Side-chain swaps in a minibinder for a restriction endonuclease domain-containing protein

The starting design is an 81-residue minibinder that lays its first strand, two helices and a loop against a largely helical face of its target, a restriction endonuclease domain-containing protein from unclassified Gemmatimonadota.

Target sequence, possibly one domain of the protein: MSYVLKLRDVIVGRSDLAQRDADRRTAHGAFRPGLGWELVEPIFALLPVGDVDASDEQRSRYRRARDTLALVLYAPNGALVETSRIDITPDAASSTGLTLDVGIVDETFWRR

Starting binder sequence: RKKLFLVFKFSKKTMYEMKPYLKKFFSDDDDSDDDFDDEESLVKAFVKLIIKIFPNLGLSFKEVVLDPNGKTFTFYFELLD

Predicted starting complex, target first:
Amino acid sequence: MSYVLKLRDVIVGRSDLAQRDADRRTAHGAFRPGLGWELVEPIFALLPVGDVDASDEQRSRYRRARDTLALVLYAPNGALVETSRIDITPDAASSTGLTLDVGIVDETFWRR
Amino acid sequence: RKKLFLVFKFSKKTMYEMKPYLKKFFSDDDDSDDDFDDEESLVKAFVKLIIKIFPNLGLSFKEVVLDPNGKTFTFYFELLD
């Protein structure tokens, strides 16, 4: 059962978003790249990997570029999931080497 | 203030697989007469695609090179801040 991240009609990738934190209203999971990943990957690479300190300018530039993408998250049933933040980062612990990390403001997602 | 480059890498396979989506990204432009028949036209279409997807970043195309493996194009853009 996969959540689907899209840029317009192109699938950027998928994740199960299996790790959820309702208190912080965040979810993350292994990210499986799709056809559109190569198109957006340079944006997510604007922020340094790991524990490297990023300047305030680098962080601001990253956030502006990321937010310009207007990526849309879809639930397994095809419904749009309202998000506040979408990050895709390298993660050696992930089975794919990447993690999708999302802030989710959609109350339907959090309700049982 | 530092200059920043965005570097996009696409395999030839990925670029050809994306051909059906190129018309959707350009649907309201008058460039619909491109059919992307050859590699050079497809490379040019990807430059236009990247600029159109990120209109608020002020991208300026700099160059495209075929990687030494002969299978991957690397596109260099400068962010105009």

Along the binder's first strand, Leu4, Leu6, Phe8 and Phe10 cover the target's helical stretch from Glu38 to Leu46. Binder Met18, Leu49 and Ile53 gather around target Leu39, while binder Tyr21, Lys24 and Phe25 meet target Arg8, Asp9 and Val10. From the binder's loop, Phe54 reaches target Ile43 and Leu69. All structures here are computed, and every outcome comes from comparing modelled interfaces rather than from measurement. Each step is compared with the baseline, the best design so far.

What does F10K/F25Y, in the first strand and first helix, do to the starting design?

Predicted affinity decreases, and neither swap is kept. Binder Lys10 forms salt bridges with target Glu38 and Glu41 but gives up the phenylalanine's contact with target Leu39. Binder Tyr25 leaves target Val10 and only grazes Arg8, and binder Thr14 loses its hydrogen bond to target Glu38. In this setting, the new charge pairs may not repay the lost contacts.

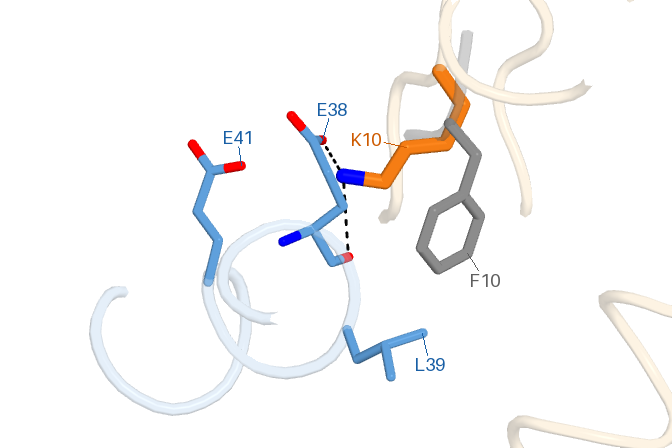
F10K beside target Glu38, Leu39 and Glu41, with the old side chain in gray, the new one in orange and target residues in blue. The close-ups each come from a single predicted structure, whose polar contacts are dashed; the text goes by what most predictions agree on, which may be fewer bonds.

How does the design respond to three larger aromatic side chains, F8W/M18F/L49F?

It is predicted to bind better and becomes the baseline. Binder Trp8 still rests on target Leu39 and Pro42, and its ring NH adds a hydrogen bond to the Leu39 backbone. On the binder's helices, Phe18 and Phe49 keep their predecessors' partners, including target Leu39. Fuller burial of that leucine and the new bond plausibly help, though no single swap can be credited.

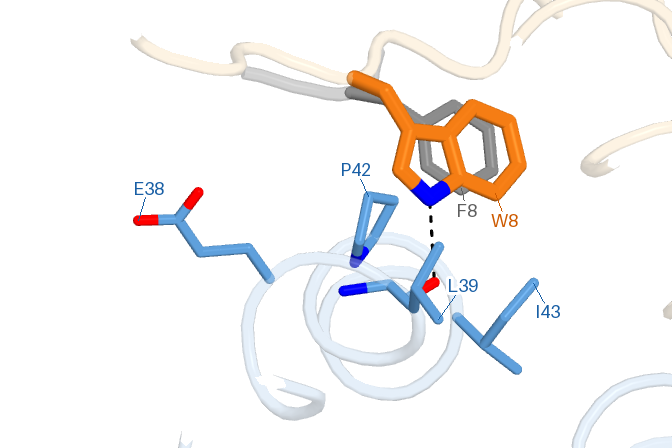
F8W with target Glu38, Leu39, Pro42 and Ile43.

What follows from R1P/F49W, at the chain's start and in the second helix?

Predicted binding is about the same, so the baseline stands. Binder Trp49 meets target Leu39 as phenylalanine does, finding no new partner. Replacing binder Arg1 removes both a salt bridge to target Glu57 and a like charge near target Arg61, effects that may cancel.

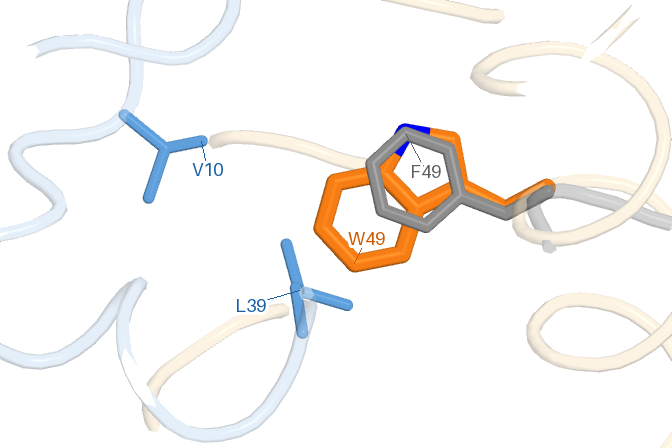
F49W with target Val10 and Leu39.

What happens with W8F/F18M/L57F, which restores two original residues and enlarges one in the loop?

The result is a poorer predicted binder and is set aside. Binder Phe8 cannot donate the hydrogen bond to the target's Leu39 backbone, and binder Met18 does not reach target Val10. Binder Phe57 spreads beyond target Ala65 to Arg64 and Thr68, but this apparently does not compensate.

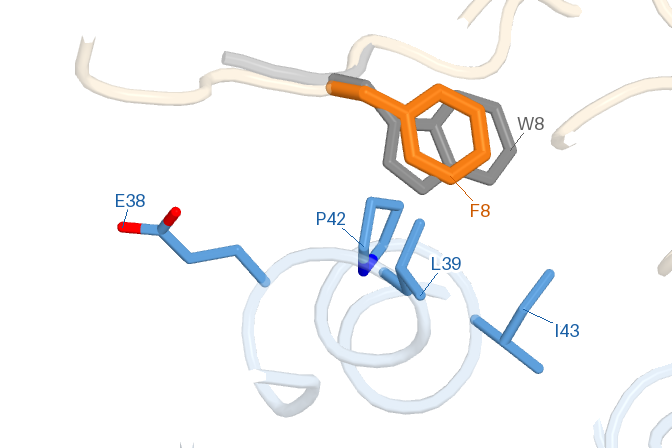
W8F with target Glu38, Leu39, Pro42 and Ile43.

How does F10W/T14S fare, with a larger ring on the strand and a smaller side chain on the first helix?

Predicted binding is far weaker, and the baseline is unchanged. Binder Trp10 keeps the contacts with target Glu38 and Leu39, and binder Ser14 gains a hydrogen bond to that glutamate. Binder Phe54 and Asn56 lose touch with target Leu7 and Thr68, respectively, but the contacts do not readily explain so large a drop.

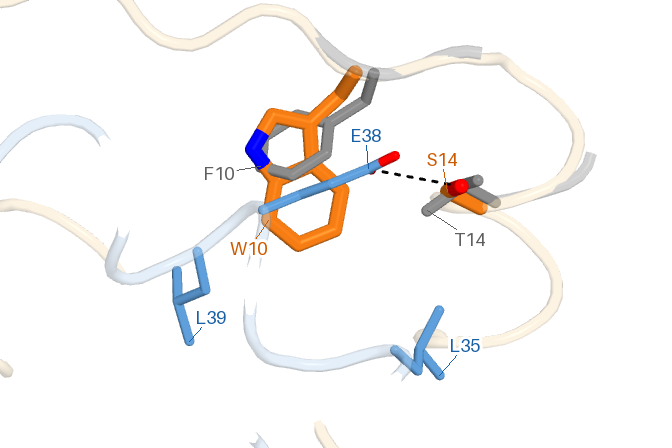
F10W/T14S with target Leu35, Glu38 and Leu39.

What is the effect of I53V/F54Y, where the second helix runs into the loop?

This variant is predicted to bind worse and is dropped. The shorter binder Val53 touches target Leu7 instead of Leu39. Binder Tyr54 leaves target Leu7 for Ile43 and hydrogen bonds to the Leu39 backbone, while binder Phe18 loses its contact with Leu39. Thinner nonpolar cover over that leucine may outweigh the added bond.

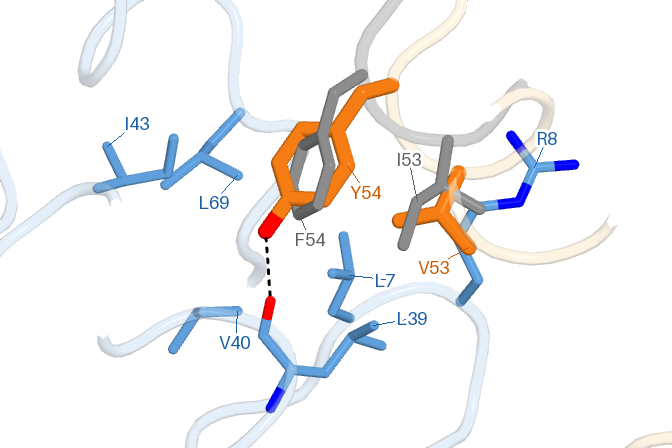
I53V/F54Y among target Leu7, Arg8, Leu39, Val40, Ile43 and Leu69.

How does L6F/W8Y/F10M, all on the first strand, compare with the baseline?

Predicted affinity decreases sharply, and the swaps are discarded. Binder Tyr8 preserves the hydrogen bond to the target's Leu39 backbone and binder Phe6 adds target Ile43, but binder Met10 lets go of Leu39. Elsewhere, contacts with target Leu7, Arg8 and Asp9 also disappear, suggesting that the altered strand shifts the wider fit.

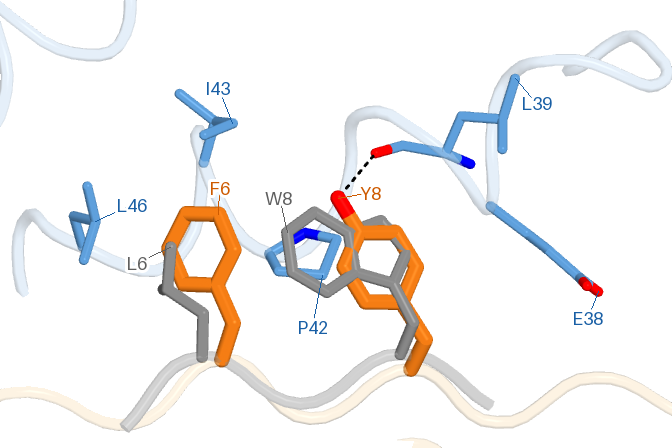
L6F/W8Y with target Glu38, Leu39, Pro42, Ile43 and Leu46.

What comes of T14I/F25Y, both on the first helix?

Predicted affinity increases, and both swaps carry forward. Binder Ile14 settles against target Leu35, which threonine only brushes, pairing two nonpolar side chains. Binder Tyr25 stays on target Arg8 and adds a hydrogen bond to Asp9. That bond is absent when the same tyrosine accompanies F10K in the starting design, so its value probably depends on its surroundings.

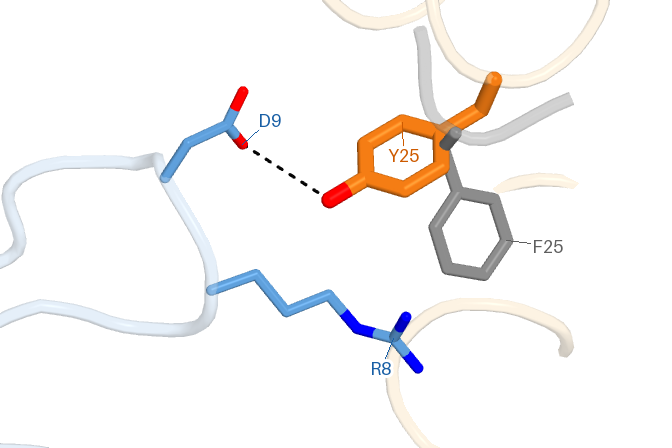
F25Y with target Arg8 and Asp9.

What do the smaller side chains of L4V/F54L do in the first strand and the loop?

They give a better predicted binder and a new baseline. Binder Val4 keeps only target Arg61, and binder Leu54 only target Leu7. However, binder Trp8 gains a hydrogen bond to the target's Glu38 backbone, and binder Ile53 gains contact with target Leu39. Less bulk may let the rest of the interface settle closer.

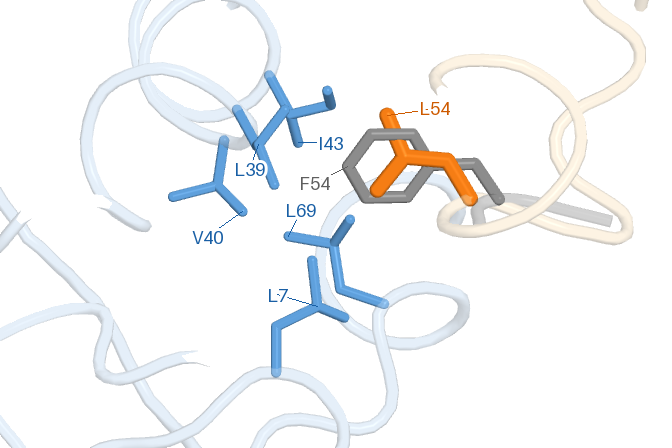
F54L among target Leu7, Leu39, Val40, Ile43 and Leu69.

What about E17M/L54Y, in the first helix and the loop?

The design is predicted to bind much worse and is not kept. Binder Met17 touches target Leu35 as glutamate does. Binder Tyr54 again abandons target Leu7, lying against Ile43 and Leu69 and bonding to the Leu39 backbone. Binder Trp8 loses target Ile43 and binder Tyr25 its bond to target Asp9, so the new ring may displace useful contacts.

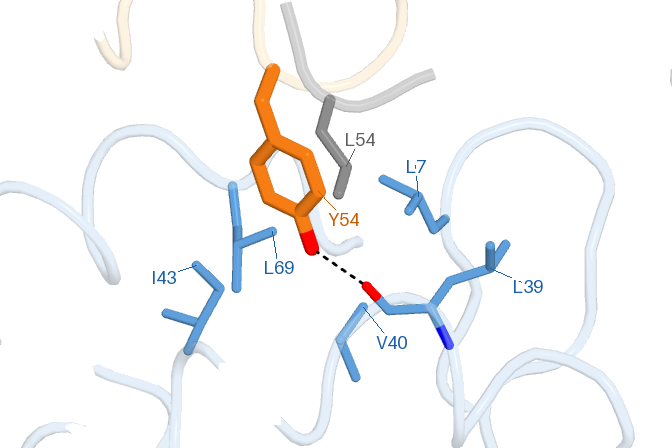
L54Y among target Leu7, Leu39, Val40, Ile43 and Leu69.

How do the aliphatic swaps W8L/L54I turn out?

Predicted binding is much weaker, leaving the baseline in place. Binder Leu8 still touches target Leu39 and Pro42 but has no side-chain donor for the backbone hydrogen bonds. Binder Ile54 trades target Leu7 for Leu69, and binder Tyr25 loses its bond to target Asp9. The missing tryptophan is a likely cause, though it is not isolated here.

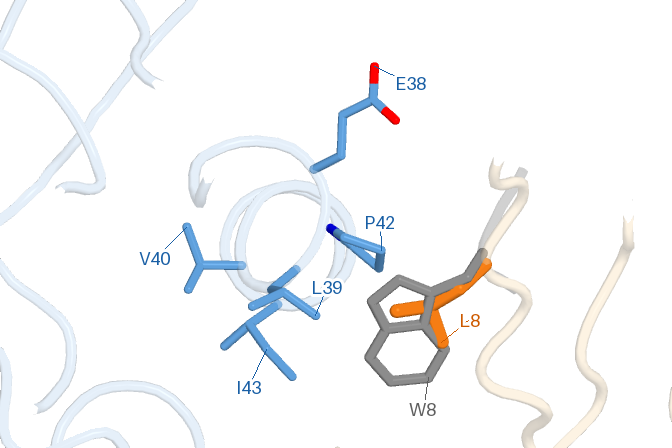
W8L with target Glu38, Leu39, Val40, Pro42 and Ile43.

What happens when F18M/Y21L/P55G removes rings from the first helix and the loop?

Predicted affinity decreases, so the rings stay. Binder Met18 lacks the phenylalanine's contact with target Glu38, binder Leu21 keeps target Val10 but not Asp9, and binder Gly55 hardly reaches target Arg8. Each replacement covers less of the target, and the losses may add up.

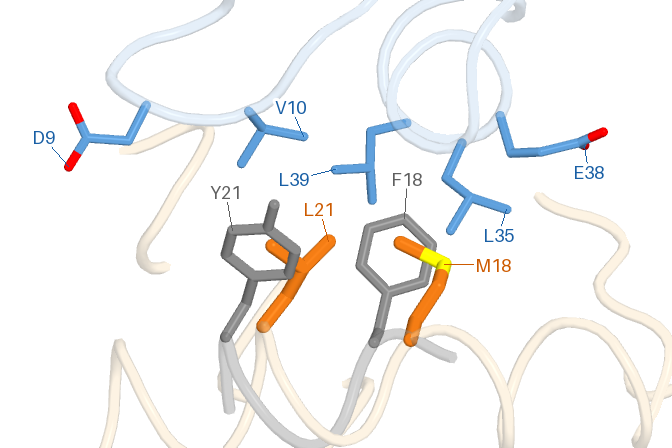
F18M/Y21L with target Asp9, Val10, Leu35, Glu38 and Leu39.

What does E17R/F26L bring to the first helix?

Predicted binding is stronger, and both swaps join the baseline. Binder Arg17 lies on target Leu35 just as glutamate does, and binder position 26 has no lasting target contact before or after. The contacts do not explain the gain, although a positive charge might suit a surface bearing target Asp9 and Glu38.

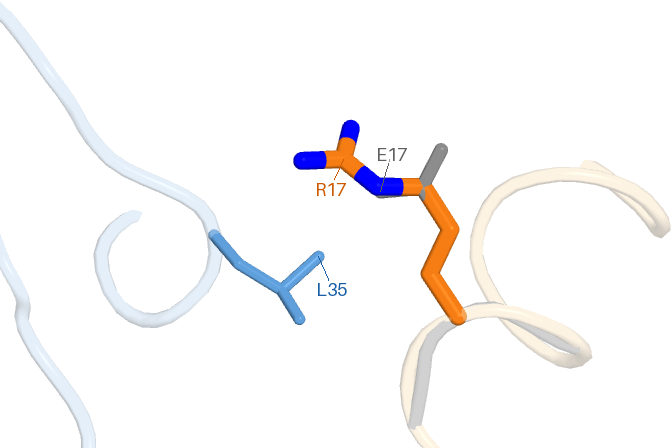
E17R beside target Leu35.

How does F10K/D81N fare, pairing a strand lysine with a swap at the chain's end?

Predicted affinity is essentially unchanged, and the baseline stays. Binder Lys10 adds a salt bridge and a backbone hydrogen bond with target Glu38, while binder Ile14 loses target Leu35. Binder Asn81, like aspartate, only skims target Arg64. In this baseline, binder Phe10 has no contact with target Leu39 to lose, which may be why lysine is tolerated.

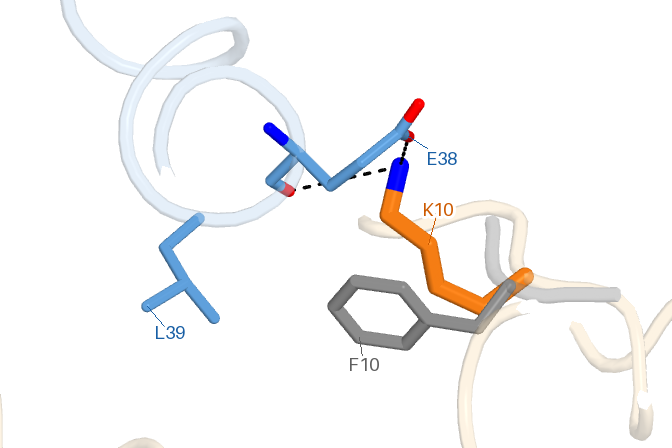
F10K with target Glu38 and Leu39.

And what if the same lysine comes as F10K/Y21I?

This is a poorer predicted binder and is not adopted. Binder Lys10 makes the same contacts as in the previous step, while binder Ile21 holds target Val10 but loses Asp9. The comparison points toward the loss of binder Tyr21, whose long ring spans both target residues.

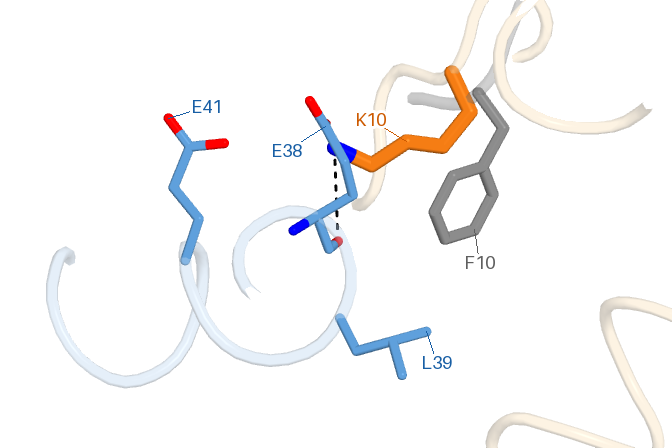
F10K with target Glu38, Leu39 and Glu41.

What results from R1S/D35N, which removes two charges from binder loops?

Predicted binding holds about level, and neither swap is retained. Neither position is in steady contact with the target, before or after, which fits the lack of effect.

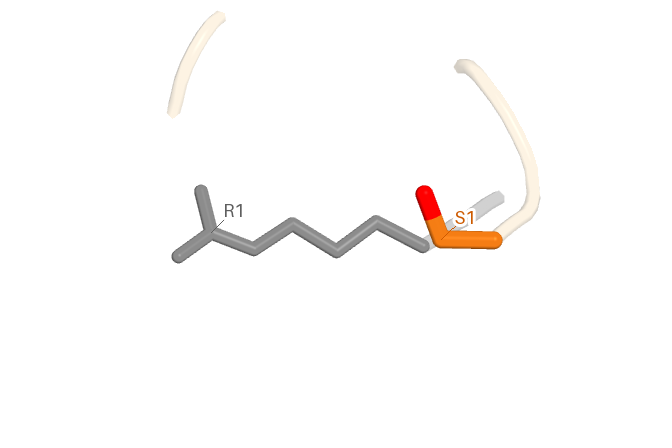
R1S, with no target residue near enough to be drawn.

How does the second helix take the polar swaps F49H/I53N?

Predicted affinity decreases greatly, and the baseline remains. Binder His49 scarcely meets target Leu39, and binder Asn53 exchanges contact with target Leu7 and Leu39 for a hydrogen bond to Arg8. Binder Leu54 also leaves target Leu7. Polar side chains seem poorly suited to covering these leucines.

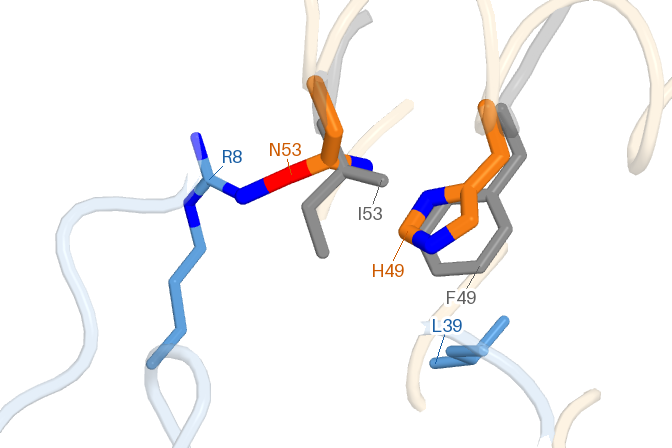
F49H/I53N with target Arg8 and Leu39, the old binder laid onto the new pose.

What is the outcome of I14R/D81A, in the first helix and at the chain's end?

The variant is predicted to bind about equally well and is not carried forward. Binder Arg14 replaces nonpolar contact with target Leu35 by a salt bridge to Glu38, perhaps an even trade. Binder Ala81 remains at the fringe of the interface.

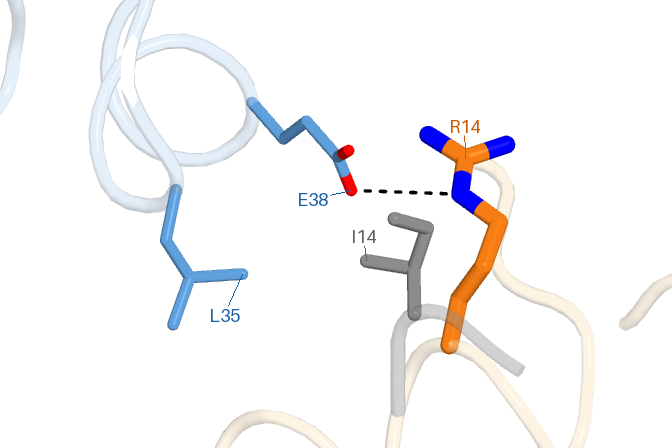
I14R with target Leu35 and Glu38.

The best design overall carries L4V/F8W/T14I/E17R/M18F/F25Y/F26L/L49F/F54L. It is predicted to bind far better than the start, and its interface is modelled with confidence.

Final binder sequence: RKKVFLVWKFSKKIMYRFKPYLKKYLSDDDDSDDDFDDEESLVKAFVKFIIKILPNLGLSFKEVVLDPNGKTFTFYFELLD

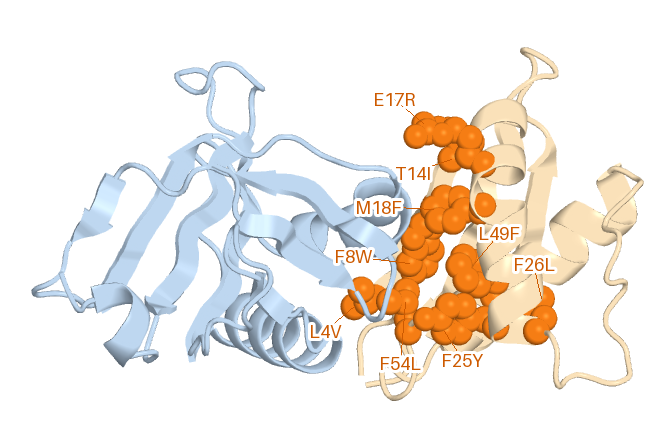
The whole final complex, with the target in pale blue, the binder in pale orange and side chains that differ from the start as orange spheres.

The predictions favor a nonpolar enclosure for target Leu39, built from binder Trp8, Phe18, Phe49 and Ile53. Tryptophan at binder position 8 combines broad packing with hydrogen bonds to the target backbone, and every step that replaces it weakens predicted binding, though always alongside other swaps. Near target Arg8, Asp9 and Val10, the favored residues are tyrosines at binder positions 21 and 25. Aliphatic side chains complete the surface: binder Leu54 on target Leu7, binder Leu6 on target Pro42, Ile43 and Leu46, and binder Ile14 on target Leu35.

The predictions accept positive charge at binder positions 10, 14 and 17 in the later designs, but extra salt bridges to target Glu38 bring no clear gain. They disfavor designs with polar residues at binder positions 49 and 53, tyrosine at 54 or an aliphatic residue at 21. Above all, they argue against adding a hydrogen bond or salt bridge at the price of uncovering target Leu39.